A nanobody against an ArsR-family transcriptional regulator

The nanobody covered a mostly hydrophobic, largely helical surface on an ArsR-family transcriptional regulator from Epsilonproteobacteria. All structures and binding outcomes here were computer predictions, not measurements.

Target sequence: MDRFLQTSGALYDETRVKILRFLLENGASCVCELQSSLDLGQSRLSRHLKILKDAGFLTSKREGKWIYYDLSKDLDPLQQCALEVIKQLPIDLPNKMKECSI

Starting nanobody: QVQLQESGGGLVQPGGSLRLSCAASGSTFIPLFMGWYRQVPGKERELVATIIISGIEFFADSARGRFTISRGNAKNTVYLQMNNLKPEDTAVYYCWSLTGGPYGRRTWGQGTQVTVSS

Computed backbone of the complex, before any changes:
Amino acid sequence: MDRFLQTSGALYDETRVKILRFLLENGASCVCELQSSLDLGQSRLSRHLKILKDAGFLTSKREGKWIYYDLSKDLDPLQQCALEVIKQLPIDLPNKMKECSI
Amino acid sequence: QVQLQESGGGLVQPGGSLRLSCAASGSTFIPLFMGWYRQVPGKERELVATIIISGIEFFADSARGRFTISRGNAKNTVYLQMNNLKPEDTAVYYCWSLTGGPYGRRTWGQGTQVTVSS
Repeated sequence: MDRFLQTSGALYDETRVKILRFLLENGASCVCELQSSLDLGQSRLSRHLKILKDAGFLTSKREGKWIYYDLSKDLDPLQQCALEVIKQLPIDLPNKMKECSI
Repeated sequence: QVQLQESGGGLVQPGGSLRLSCAASGSTFIPLFMGWYRQVPGKERELVATIIISGIEFFADSARGRFTISRGNAKNTVYLQMNNLKPEDTAVYYCWSLTGGPYGRRTWGQGTQVTVSS
């Protein structure tokens, strides 16, 4: 029950759906790549990333001086199916604009 | 077990309209996604429209501008309003949903035939 509510809450927002779709298409990305590619301010992006991570959609990893976010490999069946749906949606996103440097 | 009940298909002349509906039952959770695919004989199923739990809508290019999608008040029902229908819209239309719960799986309806012909 609680996991379903967190998943539903995470998917309620269009920006979070776009973040998930961006990671599906581009793989692990740092905050700067997400900010520039999705045209989001740092505080708004940080809030979205926290919500997605707390719901179990994302993991983060520090690599050098950068923090990378990626889709979790431990998704439950509902989350897996939701990502399969998102992958097929006709969402128009820009390509990853900038890689973070080491 | 989630079940989908479809209705509204039929025969219509070019330029006409049809309204498809689909109701999900058998779960206490509101569907995260509901939508429509269609299949033209000899071709693969193609996405028509999807609506997510928040009400955000996605349309395939073939449907954009002519079709609208909406959820009913209880949010376990989805409607597809199809306007200015053309012969190439002839297909079997399948409702689908992703409803919450421990198993998280897509459910499909049995399909309803839409035929656009004079």

The surface joined two stretches of the target, Met1 to Glu14 and Leu78 to Ile91. Each trial was compared with the template, the best design up to that point. Swapped residues always belong to the nanobody and the residues they touch to the target. Numbering is sequential along each chain and follows no antibody scheme.

1. Phe33→Tyr in CDR1 came with Ile56→Leu in CDR2. Phe33 had packed against target Leu11, Ala82 and Val85, and Ile56 against Glu14. Computed binding went down sharply, and no reliable pose emerged. A hydroxyl may be costly in so nonpolar a patch, though either swap could have been responsible.

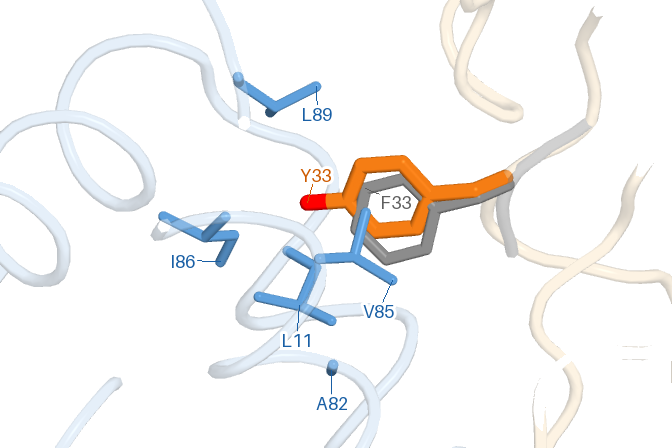
Phe33→Tyr overlaid on the template's pose near target Leu11, Ala82 and Val85, with the old side chain gray, the new one orange and target residues blue. In every panel, a dashed line is a polar contact in that particular model; the description keeps to bonds found in a majority of the models.

2. Leu98→Tyr and Arg105→Ser both changed CDR3. Leu98 had rested on target Leu78, Cys81 and Ala82, while Arg105 only grazed Cys81. The pair underperformed badly in silico and could not be placed with confidence. Leu98 had the closer contacts, so crowding by the tyrosine ring was a plausible cause.

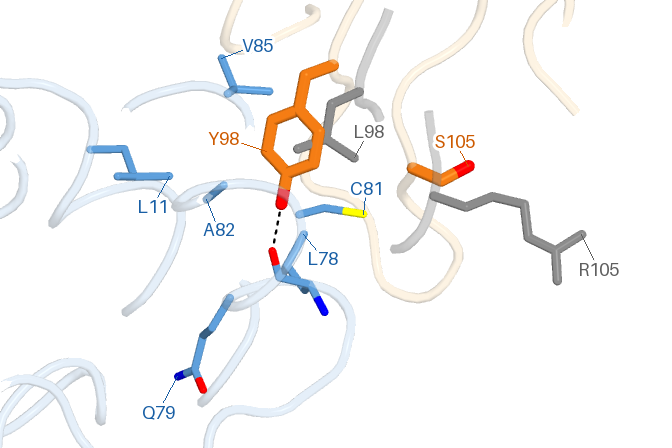
Leu98→Tyr and Arg105→Ser with target Leu78, Cys81 and Ala82.

3. Gly100→Thr and Gly104→Arg replaced two CDR3 glycines. Gly100 had brushed target Phe4 and Leu78, and Gly104 had brushed Pro77, Leu78 and Cys81. Computed binding went down steeply, leaving the pose uncertain. The loop may have lacked room for a branched or long side chain, or needed glycine's flexibility at one site.

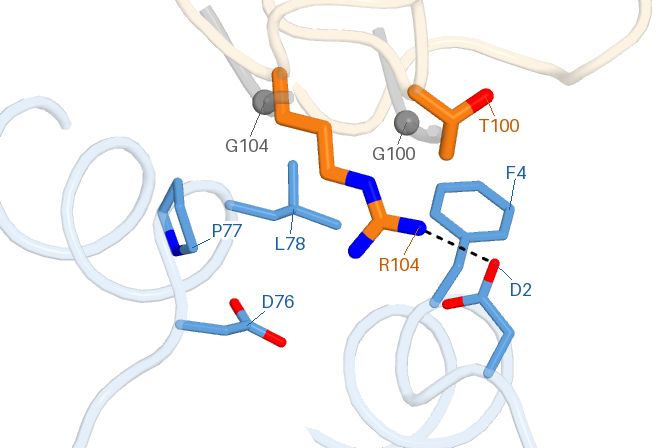
Gly100→Thr and Gly104→Arg near target Phe4, Pro77 and Leu78.

4. Phe58→Ile in CDR2 was paired with Leu98→Phe. Phe58 had covered target Leu89, Pro90 and Ile91, and Leu98 the helix at Leu78, Cys81 and Ala82. In silico the variant underperformed by far, with no dependable pose. Both sites stayed hydrophobic, which suggested that shape mattered at one or both.

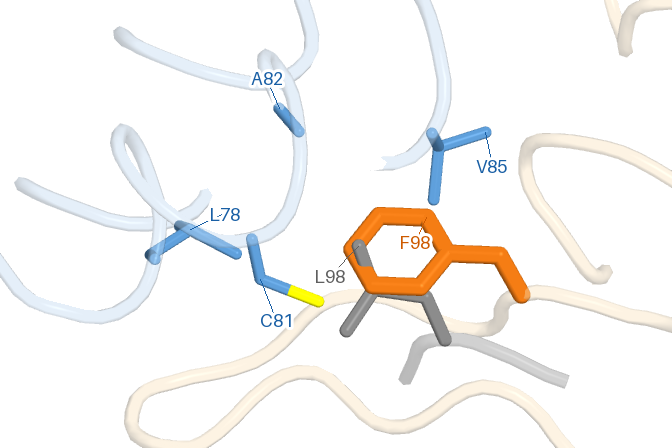
Leu98→Phe beside target Leu78, Cys81, Ala82 and Val85.

5. Arg106→Phe replaced a CDR3 residue that lay against target Val85 and hydrogen-bonded to Gln88. The result was a large drop in computed binding. Phenylalanine kept the Val85 contact but could not make the hydrogen bond. A flexible side chain with a polar tip probably suited this spot better than a ring.

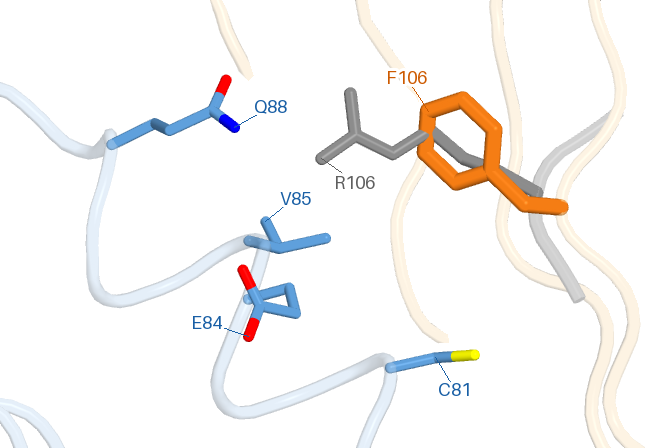
Arg106→Phe with target Glu84, Val85 and Gln88.

6. Trp96→Tyr and Arg106→Tyr altered two CDR3 residues that packed on target Val85, the arginine also bonding to Gln88. This design underperformed heavily in silico. Tyr96 hardly reached Val85, and Tyr106 packed there without bonding to Gln88. Those losses probably outweighed a new contact between nanobody Leu47 and target Leu89.

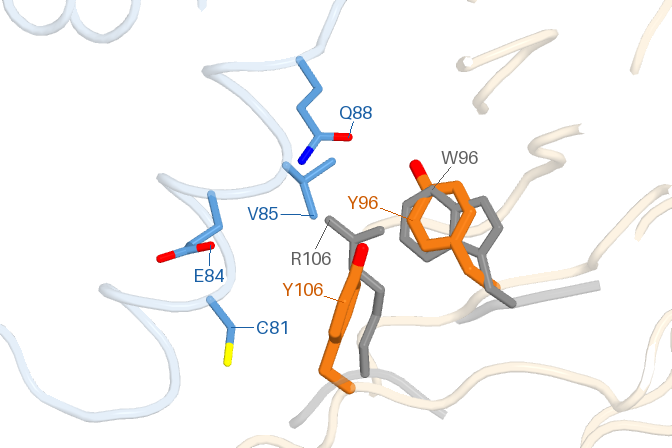
Trp96→Tyr and Arg106→Tyr near target Val85 and Gln88.

7. Ser54→Tyr changed a CDR2 residue that sat against target Tyr12 and hydrogen-bonded to its backbone. Computed binding went down. The new ring only skimmed Tyr12, and its neighbors shifted: nanobody Leu32 traded target Phe4 for Leu11, and Ile56 replaced Ile53 against Tyr12. The binder seemed to have moved to accommodate the bulk.

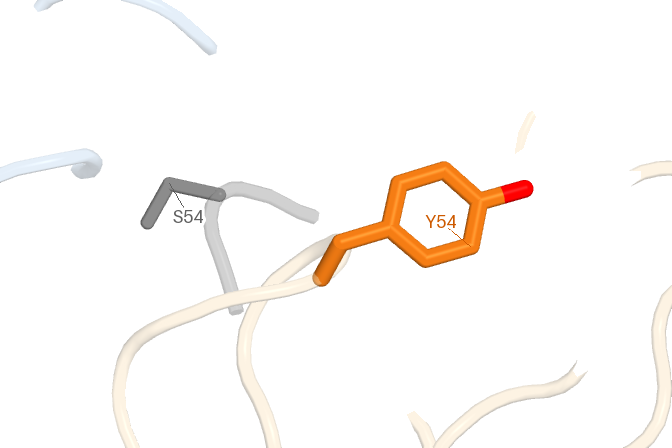
Ser54→Tyr, with the old binder overlaid on the new pose and no target residue close enough to draw.

8. Ser54→Trp put a larger ring in place of the same serine at target Tyr12. It underperformed severely in silico and yielded no trustworthy pose. The indole was probably too big for the site.

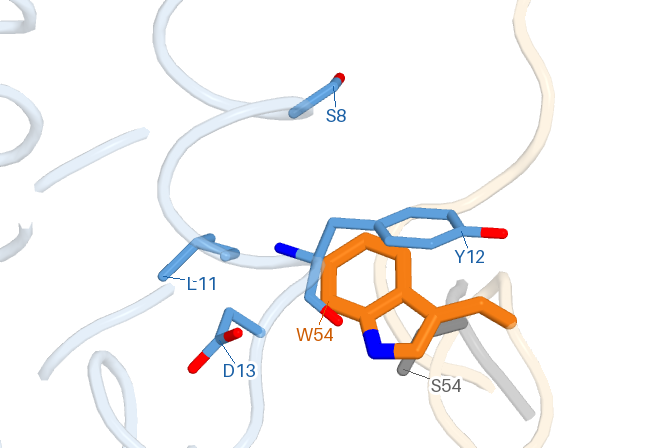
Ser54→Trp overlaid on the template's pose near target Leu11, Tyr12 and Asp13.

9. Phe58→Leu accompanied Arg106→Pro. Phe58 had lain across target Leu89, Pro90 and Ile91, and Arg106 had reached Val85 and Gln88. Computed binding went far down, and the pose was unresolved. Leucine offers less flat surface than phenylalanine, and proline can distort a strand, so either might have been responsible.

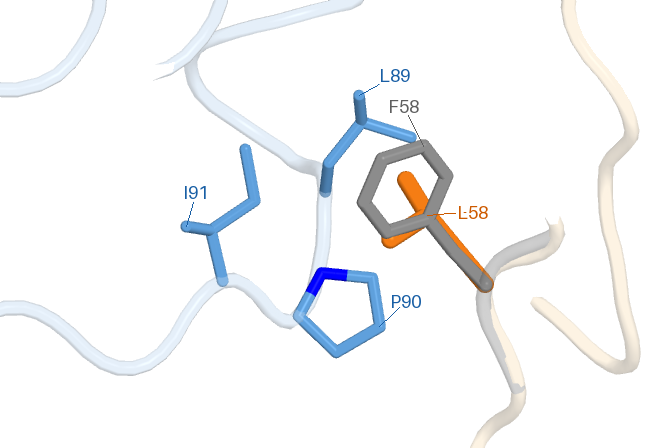
Phe58→Leu overlaid on the template's pose at target Leu89, Pro90 and Ile91.

10. Ser54→Leu and Trp96→Ile replaced the residues facing target Tyr12 and Val85, respectively. Together they underperformed by a wide margin in silico, without a credible pose. Leucine may have crowded Tyr12, while isoleucine may have been too short to cover Val85.

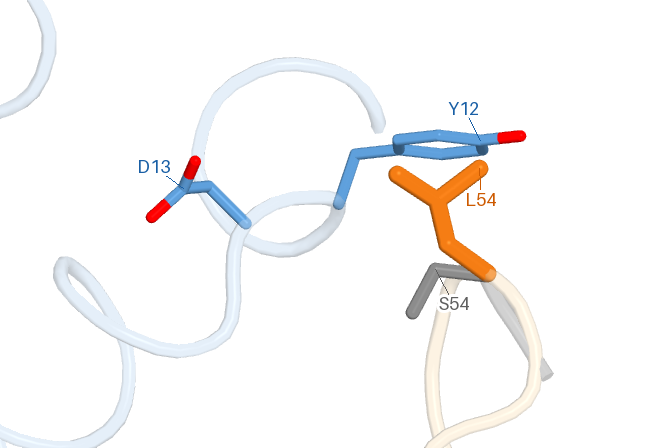
Ser54→Leu overlaid on the template's pose beside target Tyr12 and Asp13.

11. Phe33→Met was combined with Thr99→Ser in CDR3. Phe33 had sat among target Leu11, Ala82 and Val85, whereas Thr99 just brushed Leu78. Computed binding went down a long way, and no firm pose was found. Losing the ring seemed the likelier cause, since flexible methionine might fill that patch less well.

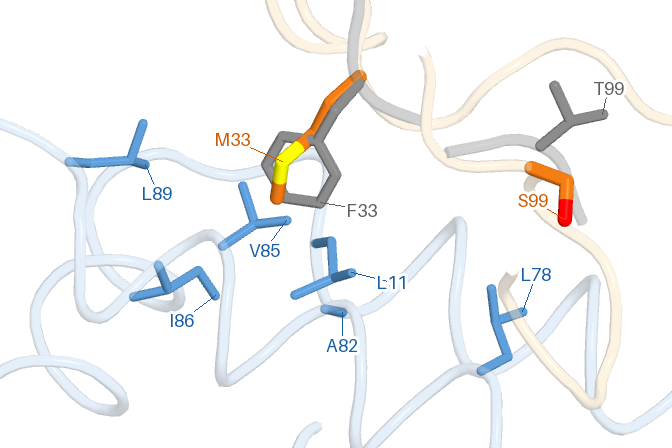
Phe33→Met and Thr99→Ser overlaid on the template's pose near target Leu11, Leu78, Ala82 and Val85.

12. Ser54→Ile brought a branched side chain to the site that touched and hydrogen-bonded to target Tyr12. The variant greatly underperformed in silico. Isoleucine still packed on Tyr12, but the hydrogen bond vanished and nanobody Leu32 lost target Phe4. Bulk may again have displaced the binder, although size alone did not explain why isoleucine fared worse than tyrosine.

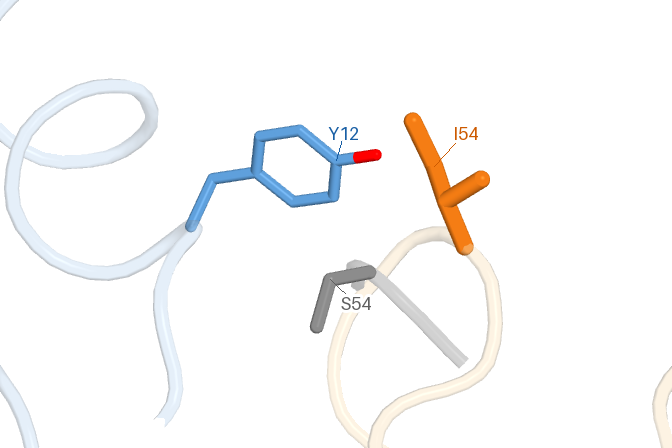
Ser54→Ile next to target Tyr12.

13. Phe29→Asp in CDR1 came with Ile53→Pro in CDR2. Phe29 had packed on target Met1 and Phe4, and Ile53 on Tyr12. Down went computed binding, and by a lot. Asp29 kept Phe4 but lost Met1, while Pro53 still met Tyr12. A charge against nonpolar residues or a stiffened CDR2 could each have been the cause.

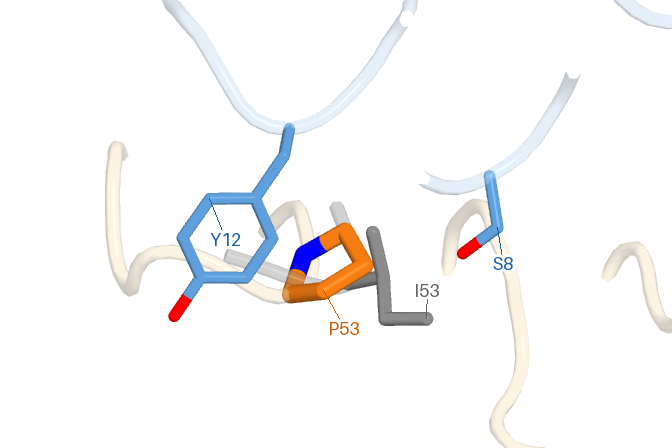
Ile53→Pro near target Ser8 and Tyr12.

14. Phe29→Tyr and Ser54→Gly changed the ring on target Met1 and Phe4 and the serine bonded to Tyr12. The pair outperformed the template in silico and took its place. Tyr29 kept both contacts, Gly54 only grazed Tyr12, and nanobody Ile52 gained target Val17. The serine's hydrogen bond was evidently dispensable here. Glycine may have let CDR2 settle better, but neither swap was tested alone.

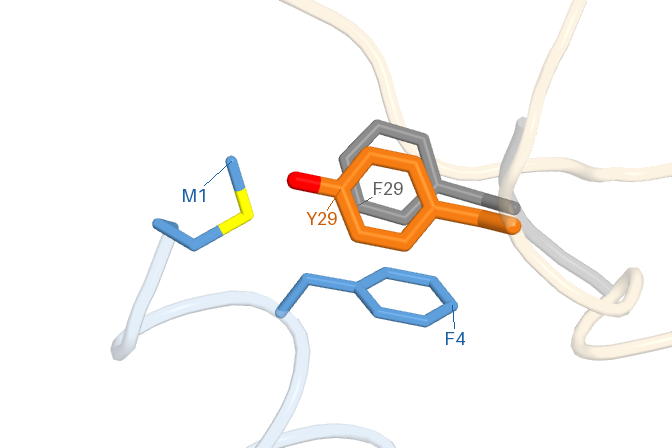
Phe29→Tyr with target Met1 and Phe4.

15. Phe33→Tyr was tried with Ile53→Val. In the new template, Phe33 touched target Leu11, Ala82, Val85 and Ile86, and Ile53 touched Leu11 and Tyr12. Computed binding went down drastically, with no convincing pose. This echo of trial 1 cast more suspicion on the buried hydroxyl, though the shorter valine could have contributed.

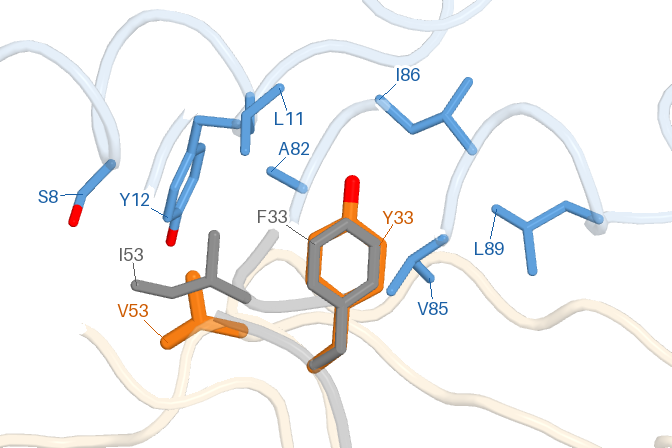
Phe33→Tyr and Ile53→Val overlaid on the template's pose near target Leu11, Tyr12, Ala82 and Val85.

16. Gly100→Ala added a methyl group where glycine had only brushed target Phe4 and Leu78. Computed binding went up, and the swap entered the template. Ala100 packed against Phe4, probably filling a small gap. The threonine of trial 3 may have been too large, or its partner swap may have caused that loss.

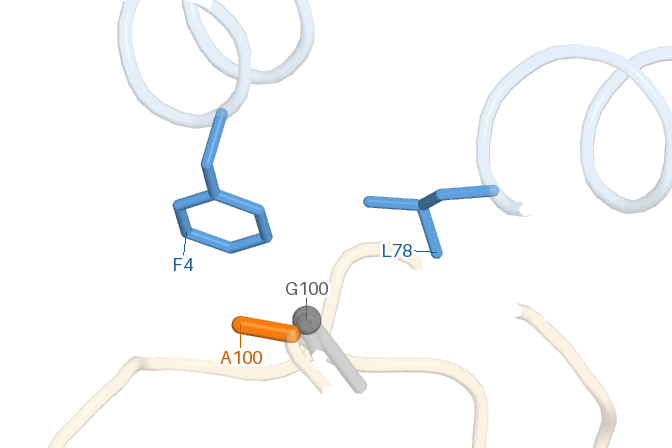
Gly100→Ala beside target Phe4 and Leu78.

17. Ile56→Thr was paired with Tyr103→Val in CDR3. Ile56 had packed on target Glu14, and Tyr103 had lightly touched Pro77. The variant outperformed the template in silico, so both swaps were kept. Thr56 stayed on Glu14, Val103 made no steady contact, and nanobody Pro102 gained target Phe4. Threonine may have suited its acidic neighbor, or CDR3 may have settled closer to Phe4; their shares could not be separated.

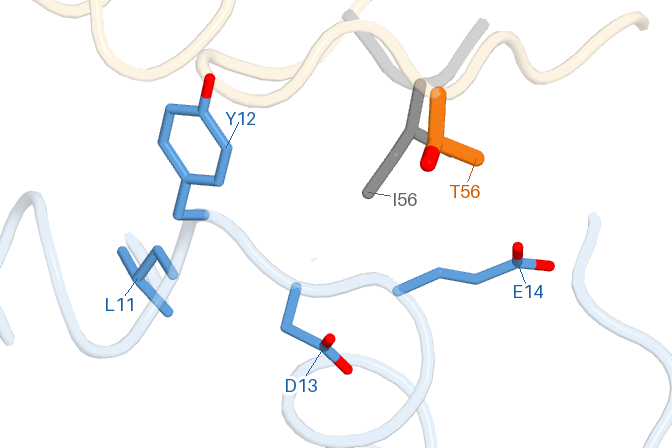
Ile56→Thr near target Tyr12, Asp13 and Glu14.

The best design carried Phe29→Tyr, Ser54→Gly, Ile56→Thr, Gly100→Ala and Tyr103→Val. It far outperformed the starting nanobody in silico, with a confidently predicted interface.

Final nanobody: QVQLQESGGGLVQPGGSLRLSCAASGSTYIPLFMGWYRQVPGKERELVATIIIGGTEFFADSARGRFTISRGNAKNTVYLQMNNLKPEDTAVYYCWSLTAGPVGRRTWGQGTQVTVSS

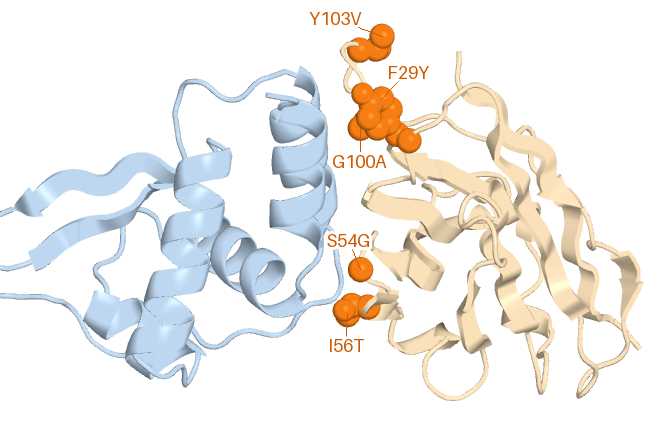
The final complex, with the target pale blue, the nanobody pale orange and the side chains that differ from the start as orange spheres.

For this target, the predictions favored keeping a closely fitted hydrophobic core: nanobody Phe33 on target Leu11, Ala82, Val85 and Ile86; Leu98 on Leu78, Cys81 and Ala82; Trp96 on Val85; and Phe58 on Leu89, Pro90 and Ile91. Every variant that changed these positions lost predicted binding, though always with a second swap present. Nanobody Tyr37, never varied, hydrogen-bonded to target Gln88. Arginine was preferred at nanobody position 106, even though it ended up packing on Val85 without its own bond to Gln88.

Around that core, the predictions favored an aromatic ring at nanobody position 29 and a small alanine at 100, both against target Phe4. Near target Tyr12 and Glu14, they favored isoleucine at 53, glycine or serine at 54 and, tentatively, threonine at 56. The clearest things to avoid were bulk at 54 and a ring at 106, followed by a hydroxyl at 33 and an aromatic side chain at 98.